Tuning a helical minibinder against a bacterial phosphoesterase

The target is a bacterial phosphoesterase, or possibly one domain of it, and the binder is a 63-residue miniprotein.

Target sequence: MNPALLQNNRVDNKKGGVKIVVLSDTHIPQVAEELPSKIYDELKSADLLLHAGDITSLIFLKNLQKLVKEIKAVYGNMDELGLRKILPRKEVIKVNGFSIGLIHGWGAPSGLIDLAEKEFQEKKPDIIIFGHSHQPLSLNKNGILFFNPGSPTDKVFSGENSYGIILIDDRIDAKIVRL

Starting binder: SLSDIIASLIQMMKDIKEMIRQAYKAWNKASGGNKERIKNLIQALYDLKNFVDDLREIAEALQ

In silico complex, binder last:
């Protein structure tokens, strides 16, 4: 159905590092019509876009696919049923020998880190990216970087909108960019 | 039939999503304490959508 989203789960950079833009909880068009322009500028130089769910429209996902070399996404609780049939619930992506777990999450915000850790307990990734709470977070626990980019669009439940940038070469450099 | 129930639950989710969209518009226009009340409405609508989605899953599993 969406073969571009099911491309190779491995991204390697020929030189320098891999630039990953990380989005979650965009809720387009339900909460906002478009992303802030800064994010579209980031996508122009991105090697990979990771979206942790609550997109929420197929049209918006297709527009993102046109803007980047590679996109991987998982579904969230507010994504339309058509999207949930196309997207996986969770995904593992390999980048320059590092592994990234991607999941939306559910339930109370206070339980999200434990939930995400449990979901990937069989083969622990180096990074677990999640969303759902609309709250940005970057936290090392048990050798895993837990990373939530927040929401770039929702002003009702997020005090300050944000997105993520992750640079991977011989090490991982992840940051929350506030809007 | 179960098919009719499932179709109705799917339509309910679409209707709730539209109510959420309208509630966000109302929030943008509101001031003071009404923003908090509308935020509570939006949260309740999200919870209702999730509950309806759970019912759809149950109905589909019975087919």
């Amino acid at each position: 159905m969406n073969p571009a989203l099911l491309q190779n789960n491995r991204v390697d950079n020929k030189k320098g590092g891999v630039k990953i833009v990380v989005l979650s909880d965009t809720h387009i068009p339900q909460v906002a019509e478009e992303l802030p322009s800064k994010i579209y500028d980031e996508l122009k130089s991105a090697d990979l876009l990771l979206h942790a769910g609550d997109i929420t429209s197929l049209i918006f996902l297709k527009n993102l696919q046109k803007l980047v070399k590679e996109i991987k996404a998982v579904y969230g609780n507010m994504d339309e049923l058509g999207l949930r049939k196309i997207l996986p619930r969770k995904e593992v992506i390999k980048v320059n020998g590092f592994s990234i777990g991607l999941i939306h999450g559910w339930g109370a915000p206070s339980g999200l880190i434990d939930l995400a850790e449990k979901e990937f307990q069989e083969k622990k990734p180096d990074i677990i990216i999640f969303g759902h709470s609309h709250q940005p977070l970057s936290l090392n626990k048990n050798g895993i970087l837990f990373f939530n980019p927040g929401s770039p669009t929702d002003k009702v439940f997020s005090g300050e909108n944000s997105y993520g940038i992750i640079l991977i070469d011989d090490r991982i450099d992840a940051k929350i960019v506030r809007l | 039939s179960l098919s009719d129930i499932i179709a109705s639950l799917i339509q309910m989710m679409k209707d709730i999503k539209e109510m959420i969209r309208q509630a966000y518009k109302a929030w943008n226009k509101a001031s003071g304490g009404n923003k908090e009340r509308i935020k509570n409405l939006i949260q309740a609508l999200y919870d209702l959508k999730n509950f309806v989605d759970d019912l759809r899953e149950i109905a589909e599993a019975l087919q």

The target site is mostly loops: P29, Q30, V31 and E33 in one, D154 through F157 in another, and T56, N77 and M78 nearby. L81 and R84 sit in helical segments. The binder meets this surface with two helices.

All structures and outcomes here are computed predictions, untested by experiment. Each mutant is compared with the baseline, the best design up to that point. Edits always refer to the binder.

1. Should R56K be made, recognition of the target is predicted to deteriorate. On helix 2, R56 rests on the target's L81, despite lying near the like-charged R84. Lysine keeps the charge but finds no steady partner. Helix 1 picks up contacts elsewhere, yet its I10 and M13 also leave L81, so arginine may help seat this end of the binder.

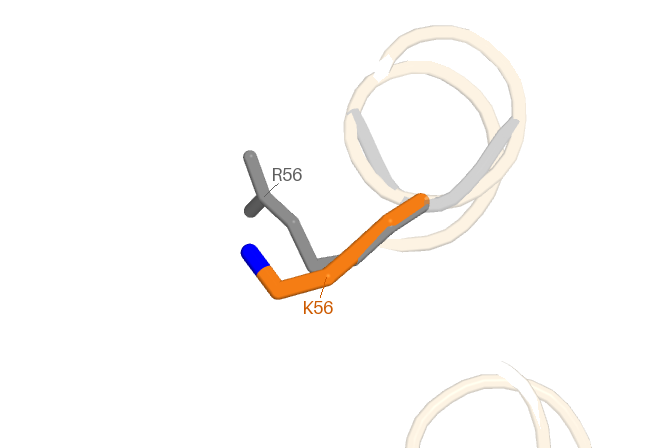
R56K, with the old binder laid onto the new pose and no target residue near enough to draw; close-ups show old side chains in gray, new ones in orange and target residues in blue. In every panel, a dashed line is a polar contact in that particular model; the discussion ignores those that don't recur across predictions.

2. I'd call M13F/R21N/R56S a predicted loser for binding the target. In the baseline, M13 and R56 lean on the target's L81, and R21 lies against its Q30. The mutant has no reliable placement. Shortening both arginines could cost reach, but the three edits can't be judged separately.

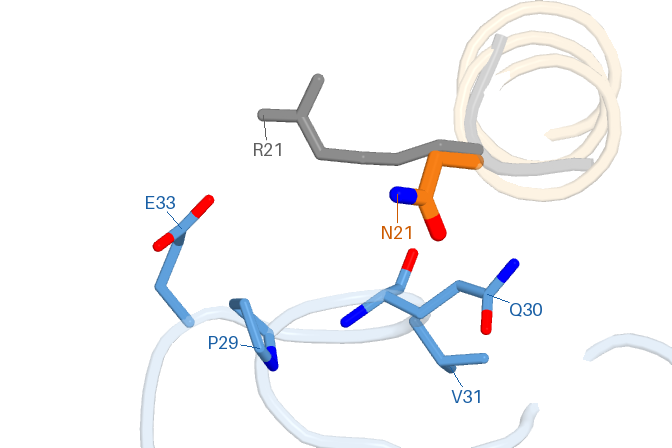
R21N laid onto the baseline pose, beside target P29, Q30, V31 and E33.

3. As a result of I20N/Y24I/I42V, predicted affinity decreases sharply. Binder I20 touches the target's Q30, I42 meets V156 and F157, and Y24 lies against V31 and V156 while hydrogen bonding to D154. The edits remove a ring, a hydroxyl and nonpolar bulk together, which may be why no convincing complex emerges.

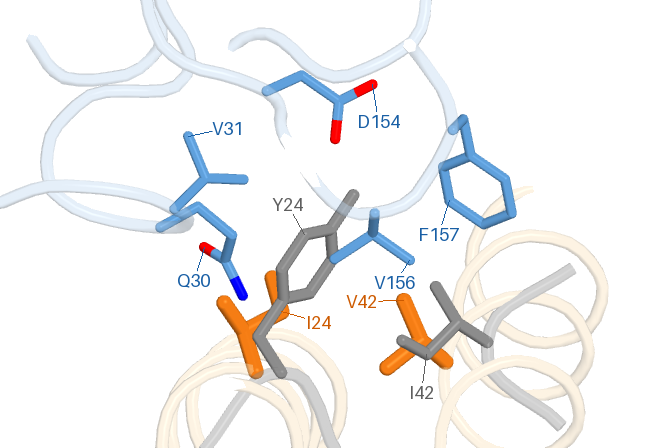
Y24I and I42V, with target Q30, V31, D154, V156 and F157.

4. The model estimates that K17R/K39R/I42Y diminishes binding. On helix 1, K17 makes a backbone hydrogen bond with the target's Q30, while K39 and I42 on helix 2 cover V156 and F157. All three replacements are larger, so crowding is plausible, though the mutant's position is too uncertain to tell.

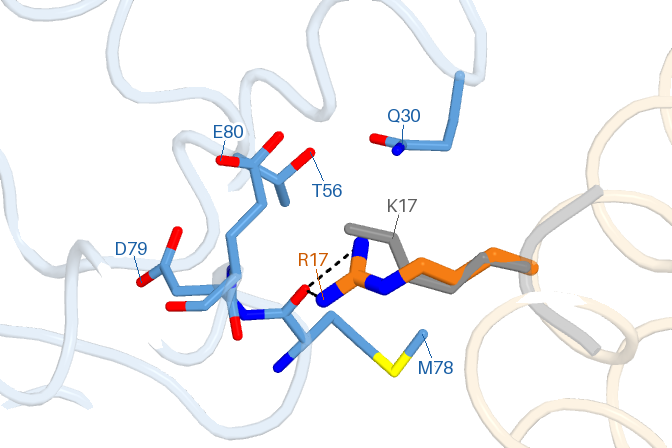
K17R, with target Q30, T56, M78, D79 and E80.

5. D53V is likely, relative to the baseline, detrimental to binding the target. D53 on helix 2 forms a salt bridge with the target's R84. Valine cannot pair with that charge, and the mutant lacks a dependable pose. The acid may also offset the binder's K49 and R56, both close to R84.

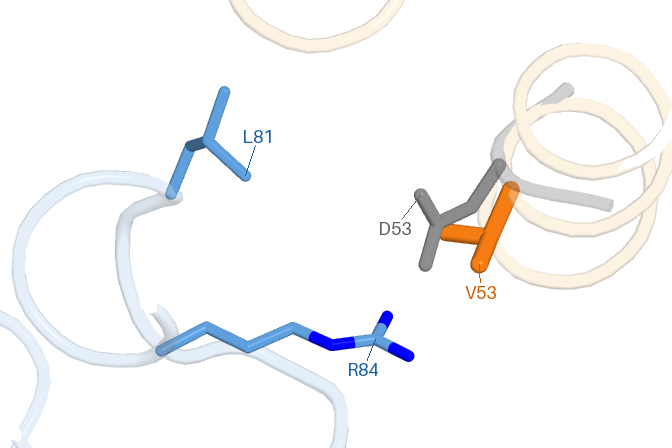
D53V, with target L81 and R84.

6. Should Y46F be made, recognition of the target is expected to improve. Both rings sit against the target's M78 and F157, and dropping the hydroxyl plausibly suits these greasy neighbors. The binder's K17 loses its backbone hydrogen bond with Q30, evidently a tolerable cost. This mutant becomes the baseline.

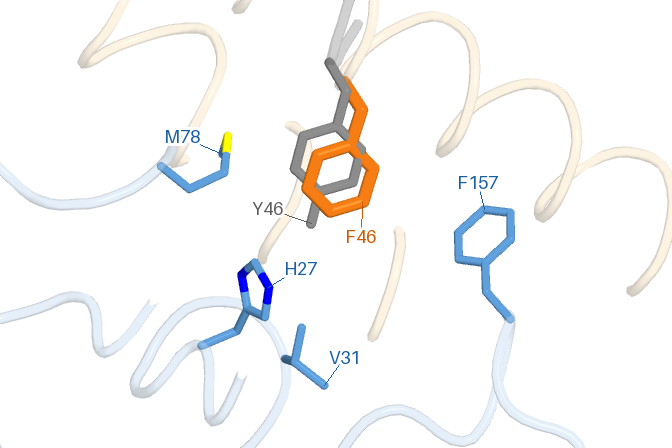
Y46F, with target H27, V31, M78 and F157.

7. I'd call I42L a loser for predicted binding. Leucine touches the target's V156 and F157 just as isoleucine does, so the contacts don't explain the drop. The position of the side chain's branch may matter, and the baseline keeps I42.

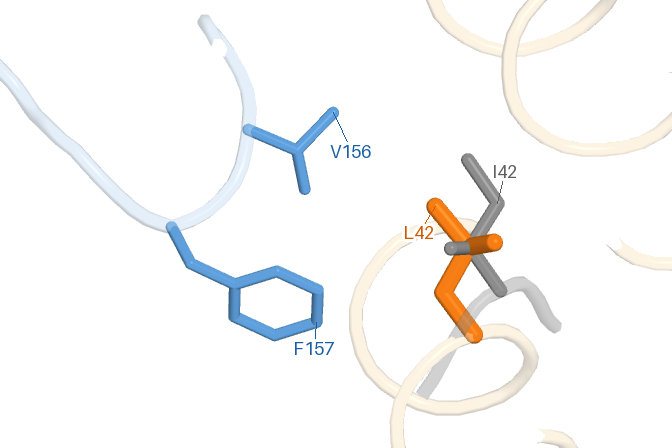
I42L, with target V156 and F157.

8. As a result of K17L/F46A/K49H, computed affinity increases. L17 stays on the target's Q30 but gives up lysine's contact with M78, including a hydrogen bond to its backbone. A46 leaves F157 and only grazes M78. H49 keeps touching M78, shedding both a hydrogen bond to the N77 backbone and a like-charge encounter with R84. The binder's R21 also gains contact with P29.

Less repulsion could contribute, but no edit can claim the gain alone. A ring at position 46 is apparently dispensable in this combination, and all three edits carry forward.

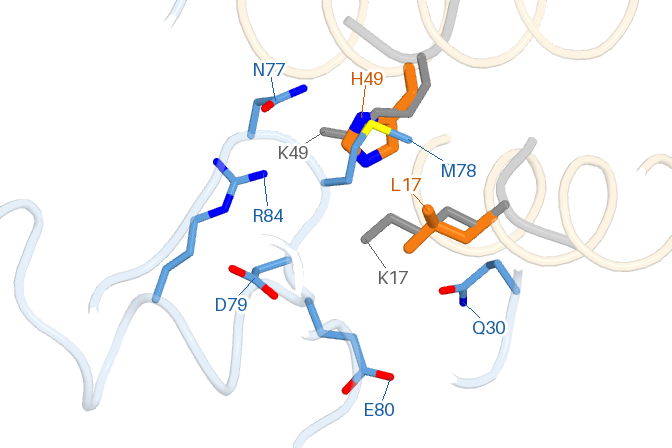
K17L and K49H, with target Q30, N77, M78, D79, E80 and R84.

9. The model estimates that A44M leaves binding about the same. Neither side chain at this helix 2 position keeps a hold on the target, so the extra length has little to offer. A hydrogen bond from binder N50 to target N77 disappears without evident cost. The baseline retains A44.

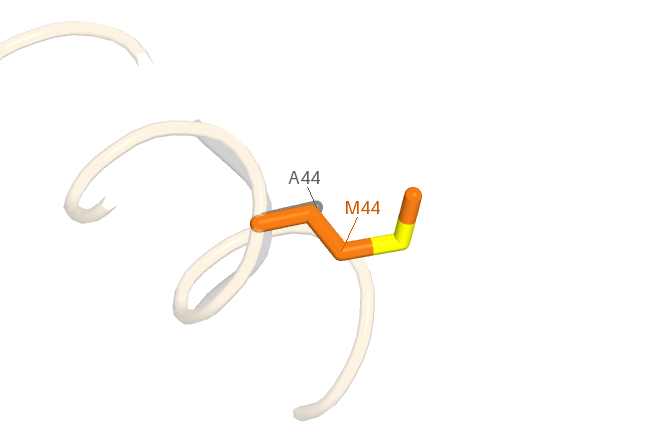
A44M, with no target residue near enough to draw.

10. K39Y/H49F/R56L is likely to be strongly detrimental to binding, relative to the baseline. The edits run along helix 2, where K39 meets the target's V156 and F157, H49 meets M78, and R56 meets L81. Greasier side chains might seem to suit those partners, yet no trustworthy pose results, and the blame can't be divided.

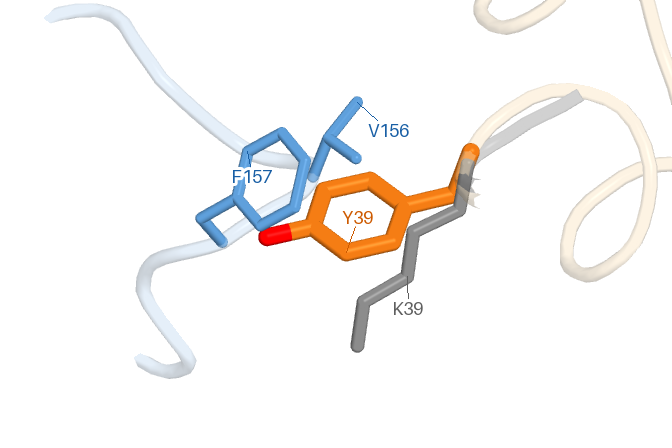
K39Y laid onto the baseline pose, beside target V156 and F157.

11. Should Y24E be made, predicted recognition of the target deteriorates badly. Tyrosine offers a ring to the target's V31 and V156 and a hydrogen bond to D154. Glutamate removes the ring and would bring a negative charge toward that aspartate. Either could explain why the binder no longer settles into a clear position.

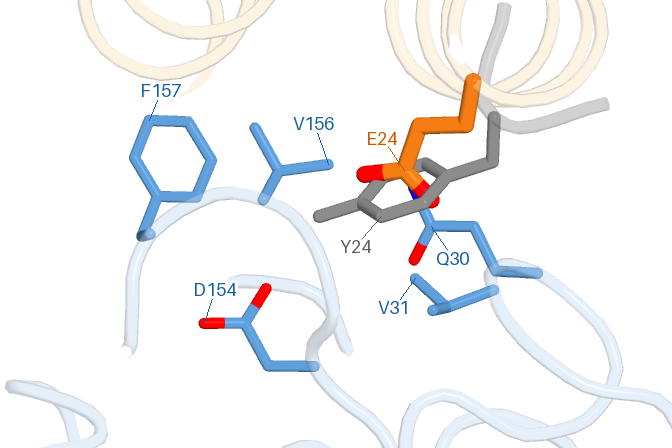
Y24E, with target Q30, V31, D154, V156 and F157.

12. I'd call L17F a heavy loser for predicted binding. Leucine fits against the target's Q30, whereas the phenylalanine mutant cannot be placed with confidence. The space beside this loop may accommodate an aliphatic chain more easily than a broad, rigid ring.

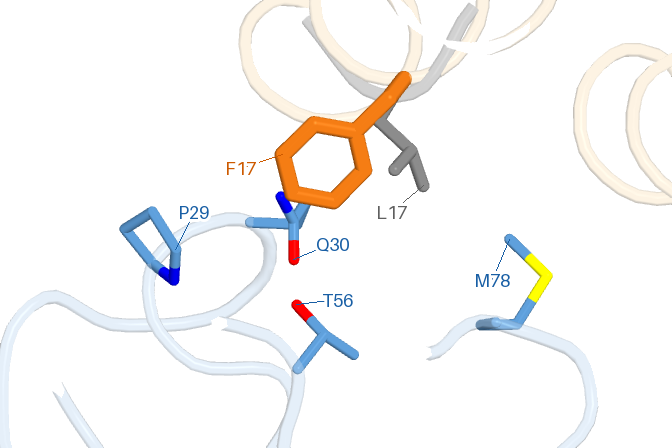
L17F laid onto the baseline pose, beside target P29, Q30, T56 and M78.

13. As a result of M13E/I20N/W27L, modelled affinity decreases steeply. E13 trades contact with the target's L81 for a salt bridge to R84. N20 merely brushes Q30 and M78, and L27 only skims V156, where tryptophan covers both K155 and V156.

The binder's H49 gains a hydrogen bond to the N77 backbone, but R21 loses P29 and its salt bridge with E33, and Y24 loses its bond to D154. The new polar contacts seem unable to repay these losses along helix 1.

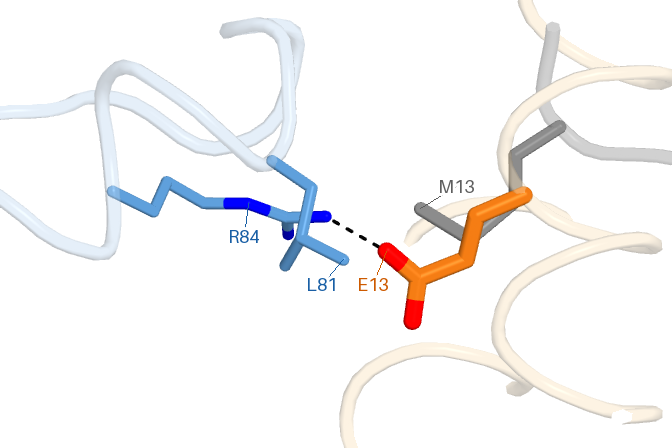
M13E, with target L81 and R84.

14. The model estimates that K39L greatly diminishes binding. Both side chains lie against the target's V156 and F157, so the contacts leave this large drop unexplained. Lysine's slender stem and charged tip may suit the spot in a way that a branched, oily group does not.

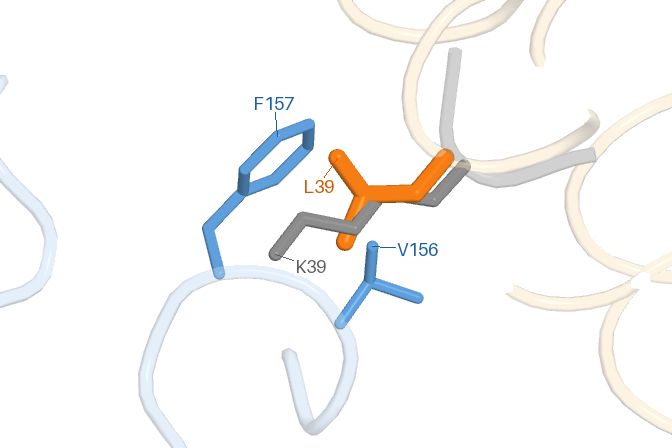
K39L, with target V156 and F157.

15. L17M is likely, relative to the baseline, beneficial for binding the target. Methionine keeps the contact with the target's Q30 and also reaches M78, although binder N50 loses its hydrogen bond to N77. A flexible, uncharged chain seems able to span the two loops without phenylalanine's bulk. This mutant becomes the baseline.

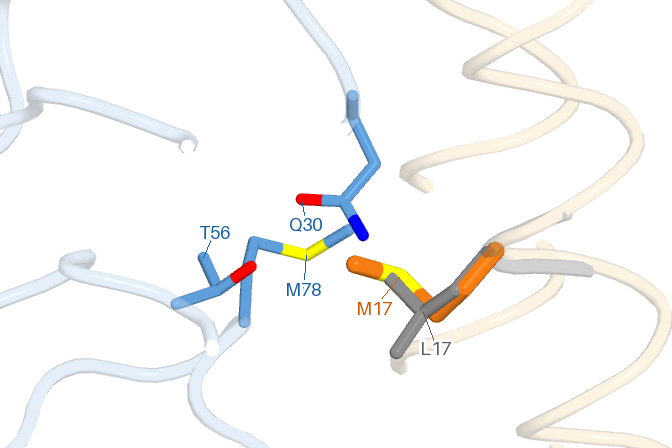
L17M, with target Q30, T56 and M78.

16. Should R21Y/Y24F/Q43H be made, recognition of the target is predicted to deteriorate severely. Y21 hardly reaches the target's P29 and Q30 and cannot keep arginine's salt bridge with E33. F24 lies against Q30 and V31, having lost V156 and the hydrogen bond to D154. H43 touches F157 as glutamine does. The lost polar anchors are plausible culprits, though no edit is isolated here.

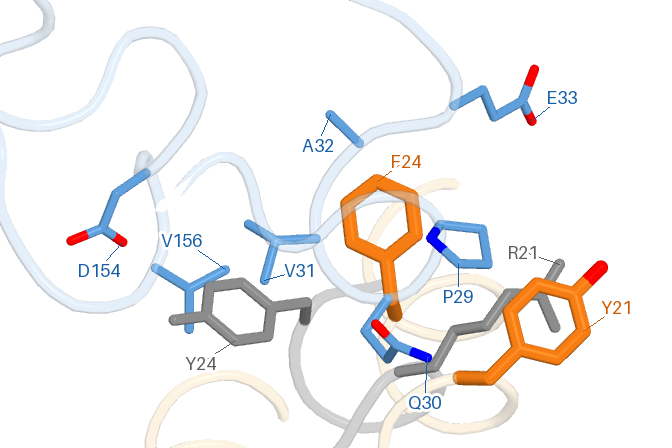
Y24F and R21Y, with target P29, Q30, V31, A32, E33, D154 and V156.

The best design overall is mutant 15, which differs from the start by K17M/Y46A/K49H. It has a confidently modelled interface and is predicted to bind far better than the starting binder.

Final binder: SLSDIIASLIQMMKDIMEMIRQAYKAWNKASGGNKERIKNLIQALADLHNFVDDLREIAEALQ

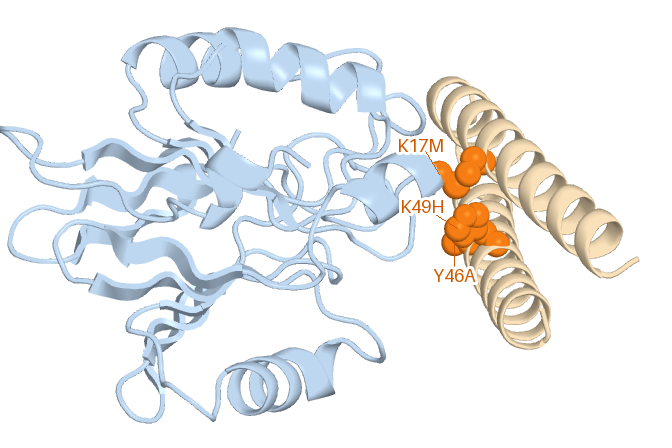
The final complex, with the target in pale blue, the binder in pale orange and side chains that differ from the start as orange spheres.

So what does this target want? On helix 1, the predictions favor a flexible, uncharged methionine at 17, spanning the target's Q30 and M78, and tyrosine at 24, serving both the V31/V156 surface and D154. Around them, binder I10 and M13 cover L81, I20 meets Q30, R21 pairs with E33, and W27 covers K155 and V156. The support for these surrounding residues comes only from contacts and combined edits.

On helix 2, the predictions favor lysine at 39 and isoleucine at 42 against the target's V156 and F157, with Q43 alongside. They also favor an acid at 53 for R84 and arginine at 56 for L81. Alanine at 46 and histidine at 49, near M78, are supported only together with an edit at 17.

The predictions discourage a bulky ring at 17, an acid at 24 and the loss of the salt bridge at 53. They also warn against assuming that a similar or greasier side chain is safe, since R56K, I42L and K39L each weaken modelled binding on their own.